Researcher: The starting design is an antibody Fv against a DUF1488 family protein from Derxia.

The target sequence: MERSGPLHEHWLWLRLRDASGKRVTYLIERETLIALEGAEFSDLDQAYERHTDRIETAARQRFDAAGHGDAIVLTLDDLDGIG

The starting heavy and light chains: VH: QVQLQQPGTDLVKPGASVKLSCKASGYDLTYSIIHWVKQRPGQGLEWIGNILFELEVVNQNEKFKNKATLTVDKSSSTAYMHLSSLTSEDSAVYYCAIQDYHIFYWGQGTTLTVSS VL: DIVMTQSQKFMSTSVGDRVSVTCKASQNIRNKLAWYQQKPGQSPKALIYSATTRHSGVPDRFTGSGSGTDFTLTISDVQSEDLTEYFCEQYFGLRVTFGGGTKLEIK

How does it sit?

Modeller: All structures and binding changes here are predictions, not measurements. Numbering runs sequentially along each chain. The Fv lies across the target's strands. Heavy Y31 rests on target L7 and H8, while heavy L52, L55 and V57 in CDR-H2 cover target L27, W13, T25 and A71. In CDR-H3, heavy D100 hydrogen-bonds to target H8, and heavy Y101 reaches target H10 and E31. Light R30 and K32 form salt bridges with target E29 and E31, and light L94 sits against target L27 and V73.

Researcher: Heavy L55 lies against target W13, and its backbone hydrogen-bonds to target R15. Is heavy L55Y predicted to impair binding?

Modeller: No, predicted binding is left intact, and the parent sequence stays. The tyrosine touches target W13, R15 and T25, but the pose shifts. The backbone bond goes, as do heavy L52's contact with target L27 and light R30's salt bridge to target E31. Gains and losses seem to cancel.

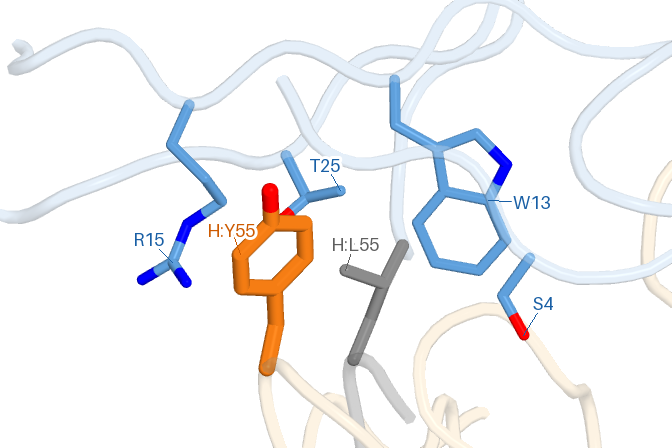
Heavy L55Y near target W13, R15 and T25, with the old side chain gray, the new one orange and target residues blue. In every panel, a dashed line is a polar contact in that particular model; the text counts only contacts that most of the models share.

Researcher: Light R30 pairs with target E29 and E31. Would light R30N lose grip in the model?

Modeller: No, its predicted grip stays about the same, so the parent sequence is unchanged. Asparagine makes no lasting target contact, while heavy N59 gains a hydrogen bond to the backbone of target A71. The arginine may be dispensable because light K32 serves the same glutamates.

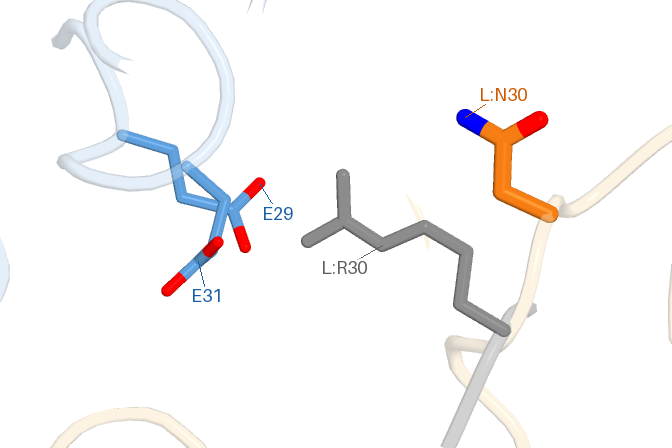
Light R30N with target E29 and E31.

Researcher: Heavy Y31 rests on target L7 and H8. Is the predicted effect of heavy Y31L on affinity positive, negative or null?

Modeller: Essentially null, and it is not adopted. Leucine covers the same residues, which suggests that a nonpolar surface is enough here without the ring or hydroxyl.

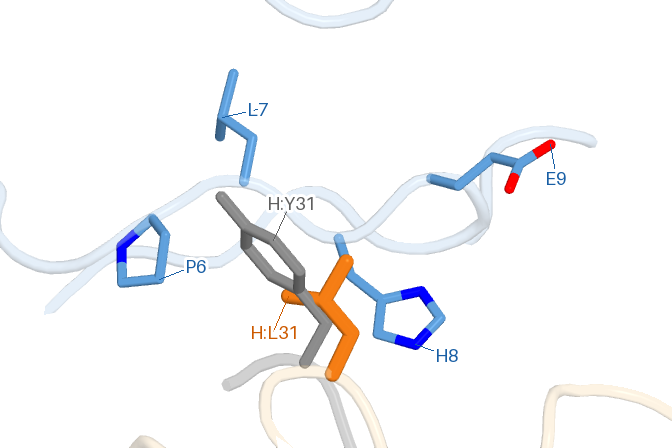
Heavy Y31L beside target P6, L7, H8 and E9.

Researcher: Heavy Q99 has no stable target contact, and light K32 bridges to target E29 and E31. Is heavy Q99Y/light K32N a predicted upgrade or downgrade?

Modeller: A downgrade, so it is dropped. The complex cannot be placed reliably, leaving no new contacts to read. Losing the positive charge could hurt, as could a bulky ring at the base of CDR-H3, and this trial cannot separate them.

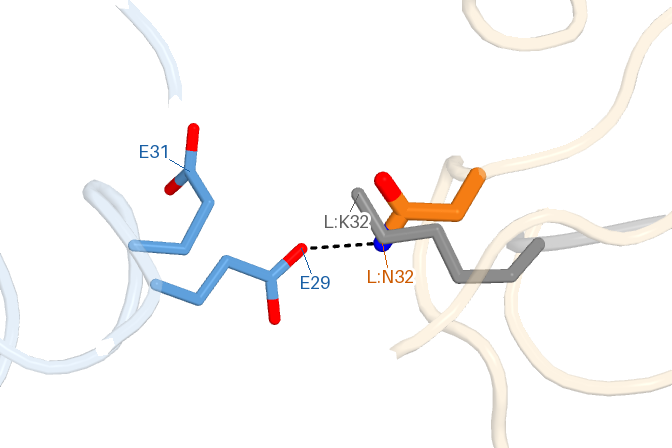
Light K32N with target E29 and E31.

Researcher: Heavy F53 makes no regular contact, while heavy D100 hydrogen-bonds to target H8. Does heavy F53Y/D100E impair modelled binding?

Modeller: No, modelled binding holds about level, and the parent sequence stands. Neither new residue settles against the target. The bond to target H8 disappears, so it probably contributes little.

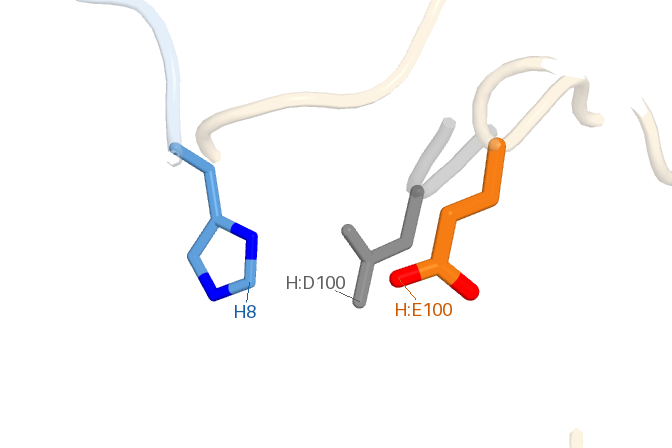
Heavy D100E with target H8.

Researcher: Heavy L52 touches target L27, and heavy L55 meets target W13 and R15. If heavy L52F/L55R were made, would it be expected to lose grip?

Modeller: Yes, its predicted grip loosens, and it is discarded. The binding arrangement becomes uncertain. Phenylalanine may crowd target L27, or arginine may be repelled by target R15, but neither substitution appears alone.

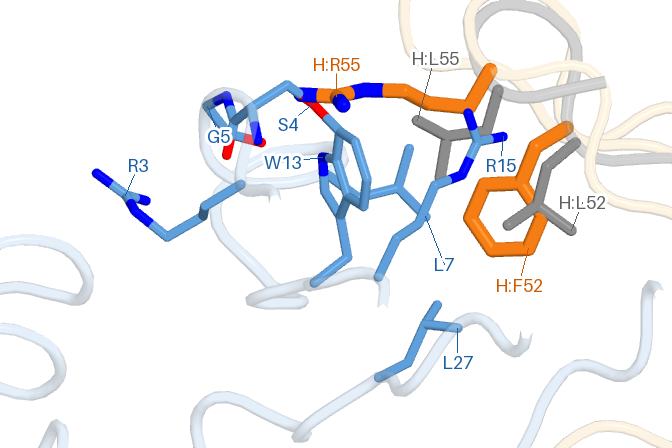
Heavy L52F/L55R laid onto the earlier design's pose, near target W13, R15 and L27.

Researcher: Heavy Y31 covers target L7 and H8, and light L94 covers target L27 and V73. Is the computed effect of heavy Y31L/light L94Y positive, negative or null?

Modeller: Negative, with no trustworthy placement on the target, so the parent sequence remains. Heavy Y31L is tolerated alone, which points to light L94Y. Tyrosine may be too large for the nonpolar spot that leucine fills.

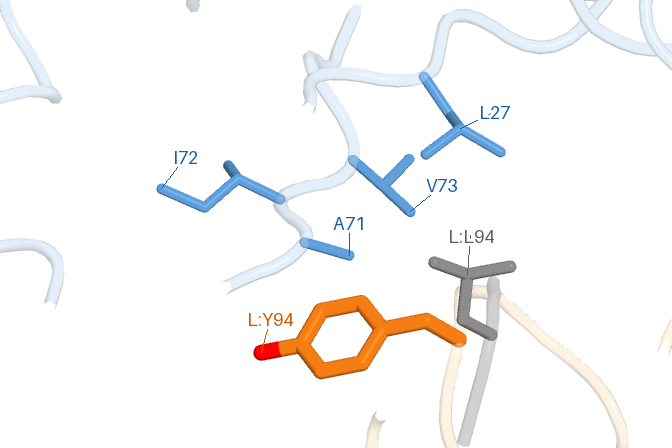
Light L94Y laid onto the earlier design's pose, near target L27, A71 and V73.

Researcher: Heavy F104 has no persistent target contact, and light G93 only grazes target W11 and V73. Is heavy F104L/light G93V an upgrade or a downgrade in the predictions?

Modeller: A downgrade, and it is set aside. The model finds no dependable way to seat it. The phenylalanine may support CDR-H3 from within, or valine's branching close to the backbone may strain CDR-L3. Either could be responsible.

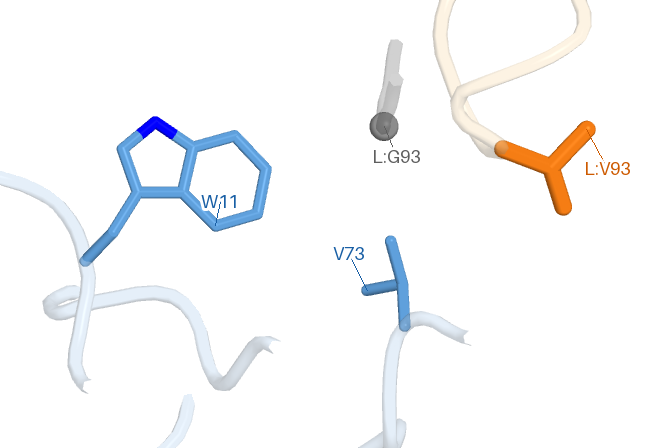
Light G93V with target W11 and V73.

Researcher: Take that same glycine, skimming target W11 and V73. Does light G93L alone impair predicted binding?

Modeller: No, it improves predicted binding and becomes the parent sequence. Leucine rests against target V73, and heavy Y101 gains contact with target E29. The new side chain probably buries nonpolar surface that glycine leaves open. So this position has room for a side chain, though that doesn't settle whether valine suits it.

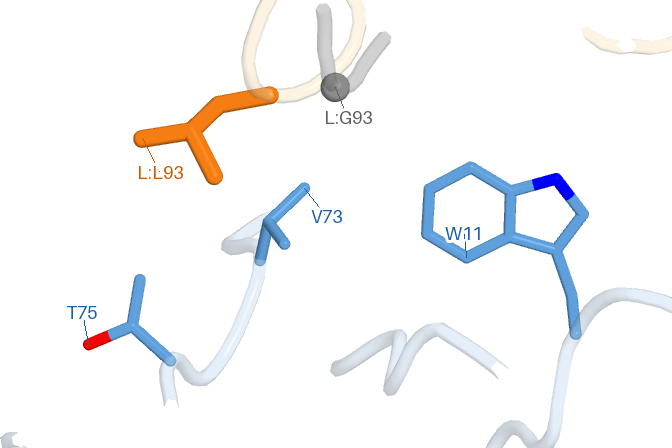
Light G93L with target W11, V73 and T75.

Researcher: Next door, light L94 now touches target W11, L27 and V73. Would light L94V lose grip in the model?

Modeller: Yes, its predicted grip loosens sharply, and leucine stays. The variant has no well-defined position on the target. Valine is still hydrophobic, but it is shorter and branches earlier, so it probably cannot fill this patch. Together with the tyrosine trial, that suggests a close requirement for shape.

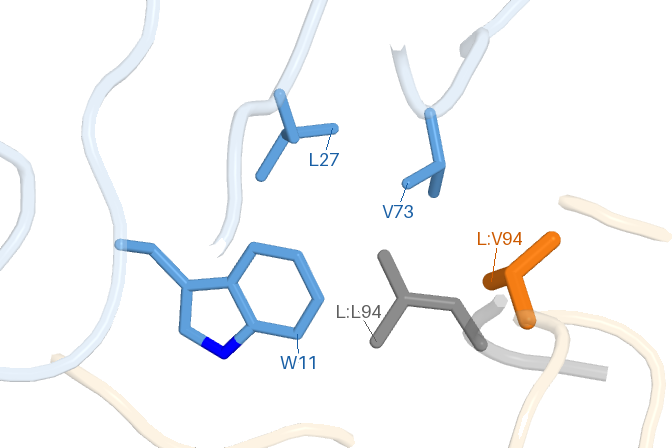
Light L94V laid onto the earlier design's pose, near target W11, L27 and V73.

Researcher: Heavy V57 lies against target T25 and A71. Is the predicted effect of heavy V57A positive, negative or null?

Modeller: Positive, and it joins light G93L in the parent sequence. Alanine keeps those contacts, and neighbouring heavy V58 gains backbone-to-backbone hydrogen bonds with target G69 and A71. The smaller side chain seems to let the main chains approach closely enough to pair.

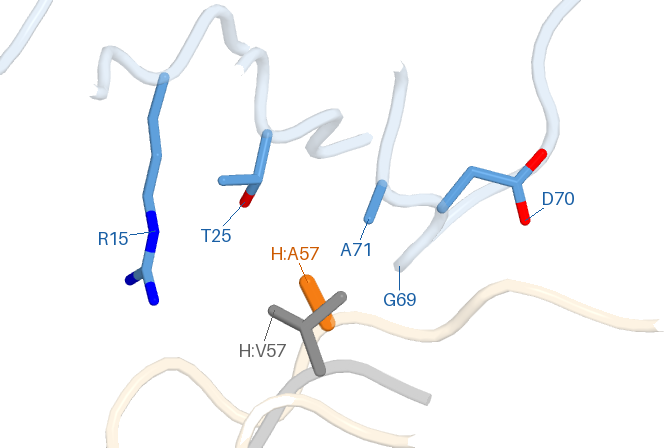
Heavy V57A with target T25, G69, D70 and A71.

Researcher: Light K32 still forms salt bridges with target E29 and E31. Is light K32Y an expected upgrade or downgrade?

Modeller: A downgrade, so lysine is retained. Tyrosine leans on target E29 and hydrogen-bonds to it, but the salt bridges are gone. A neutral hydroxyl appears to be a poor replacement for a positive charge beside these glutamates. That also fits the earlier variant containing light K32N.

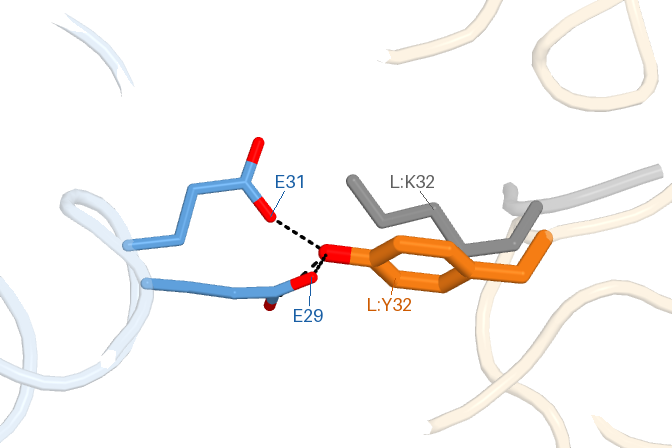
Light K32Y with target E29 and E31.

Researcher: Heavy Y101 now contacts target H10, W11 and E29, hydrogen-bonding to the glutamate. Does heavy Y101L impair computed binding?

Modeller: Yes, computed binding is impaired, and the tyrosine stays. Leucine keeps only the contact with target H10. It likely lacks the ring's reach toward target W11 and E29, and it has no hydroxyl for the hydrogen bond.

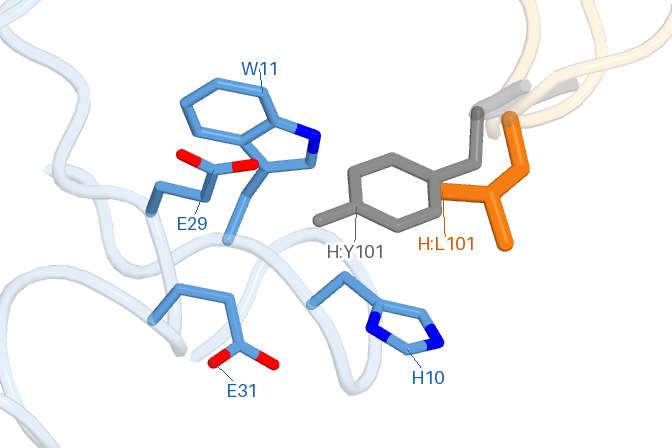
Heavy Y101L with target H10, W11, E29 and E31.

Researcher: Heavy I103 makes no consistent target contact. Would heavy I103V be predicted to lose grip?

Modeller: No, its predicted grip is much the same, and the parent sequence carries on. Valine also stays clear of the target, so this small trim presumably leaves the binding surface alone.

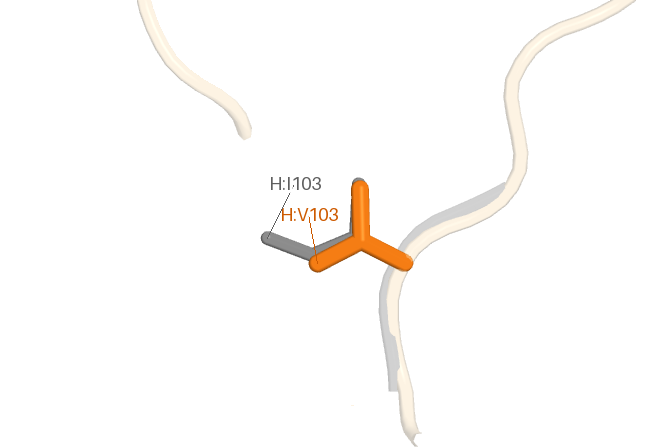
Heavy I103V, with no target residue close enough to be drawn.

Researcher: Heavy E54 also has no settled contact. Is the modelled effect of heavy E54Y on affinity positive, negative or null?

Modeller: Negative, so the glutamate is kept. Tyrosine finds no steady partner on the target either, and the contacts don't explain the loss.

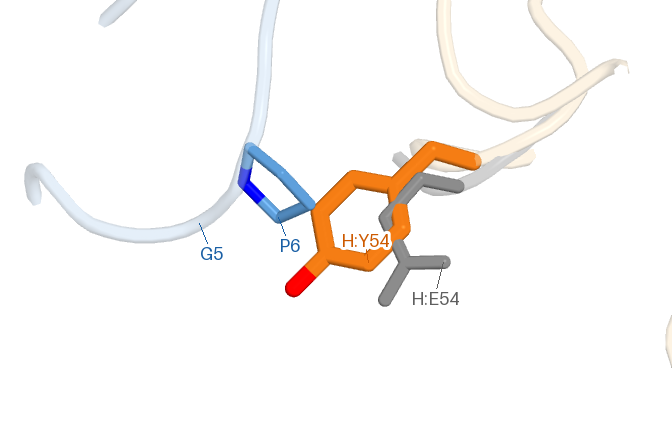
Heavy E54Y near target G5 and P6.

Researcher: Heavy Y31 rests on target L7 and H8, and light L93 on target V73 and T75. Is heavy Y31K/light L93G a predicted upgrade or downgrade?

Modeller: A large downgrade, and it is rejected. Lysine keeps target H8 but loses L7, and glycine only brushes target V73. CDR-H2 also changes partners, with heavy A57 leaving target T25 and A71 for D70. Undoing the helpful leucine probably accounts for some of the loss, but the lysine's share is unknown.

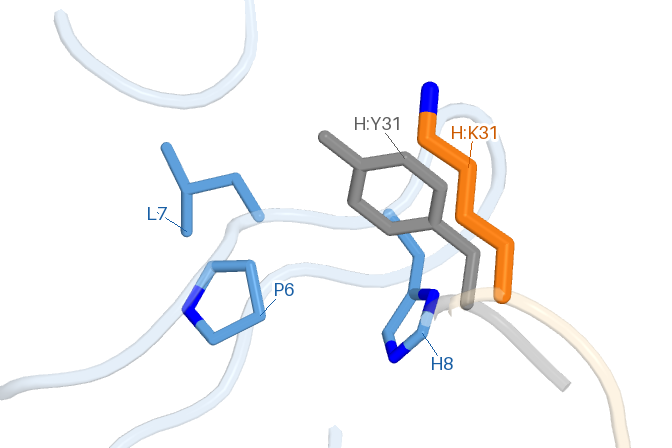
Heavy Y31K beside target P6, L7 and H8.

Researcher: Heavy V58 pairs through its backbone with target G69 and A71, while light T53 has no regular target contact. Does heavy V58T/light T53S impair predicted binding?

Modeller: No, predicted binding improves, and both enter the parent sequence. Threonine preserves the backbone bonds, serine stays off the target, and heavy L55 gains contact with target R15. Threonine has valine's shape with more polarity, which may suit a partly exposed position. The contacts don't clearly explain the gain, however, and neither substitution can be credited alone.

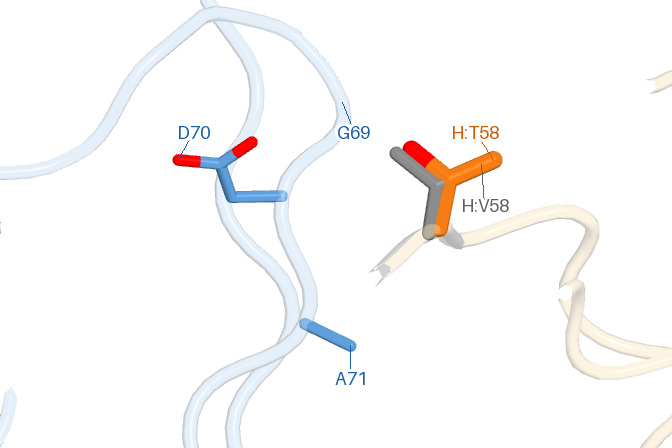
Heavy V58T with target G69, D70 and A71.

Researcher: Which design comes out best overall?

Modeller: The one carrying heavy V57A/V58T and light T53S/G93L. It is predicted to bind far better than the start, with a confidently modelled interface.

Its sequence: VH: QVQLQQPGTDLVKPGASVKLSCKASGYDLTYSIIHWVKQRPGQGLEWIGNILFELEATNQNEKFKNKATLTVDKSSSTAYMHLSSLTSEDSAVYYCAIQDYHIFYWGQGTTLTVSS VL: DIVMTQSQKFMSTSVGDRVSVTCKASQNIRNKLAWYQQKPGQSPKALIYSATSRHSGVPDRFTGSGSGTDFTLTISDVQSEDLTEYFCEQYFLLRVTFGGGTKLEIK

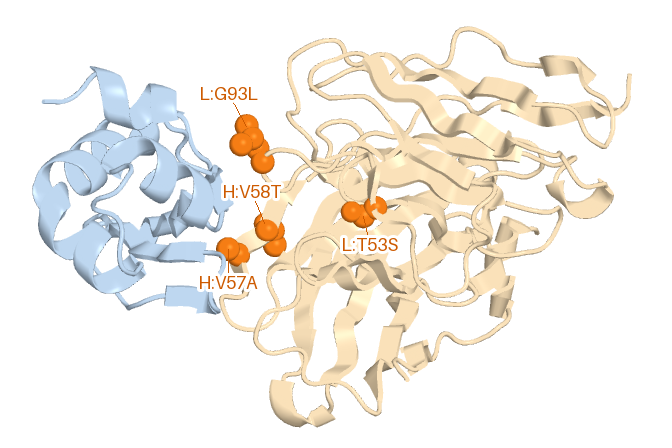
The whole final complex, with the target pale blue, the binder pale orange and side chains that differ from the start shown as orange spheres.

Researcher: What does this target want from a binder?

Modeller: The predictions favor leucines at light 93 and 94, covering the largely nonpolar patch of target W11, L27, V73 and T75. They favor a small residue at heavy 57, apparently so that the backbone of heavy 58 can pair with target G69 and A71. At target E29, they favor a positive charge from light 32 and a tyrosine from heavy 101, whose ring also meets target H10.

Leucines at heavy 52 and 55 cover target L27, W13 and R15, though heavy 55 tolerates tyrosine. Heavy 31 accepts tyrosine or leucine against target L7 and H8, and the contacts of light R30 and heavy D100 look dispensable.

The predictions argue against shrinking light L94 and probably against enlarging it. They also disfavor returning light 93 to glycine, neutralizing light K32, putting leucine at heavy 101 or tyrosine at heavy 54, and combining phenylalanine at heavy 52 with arginine at heavy 55.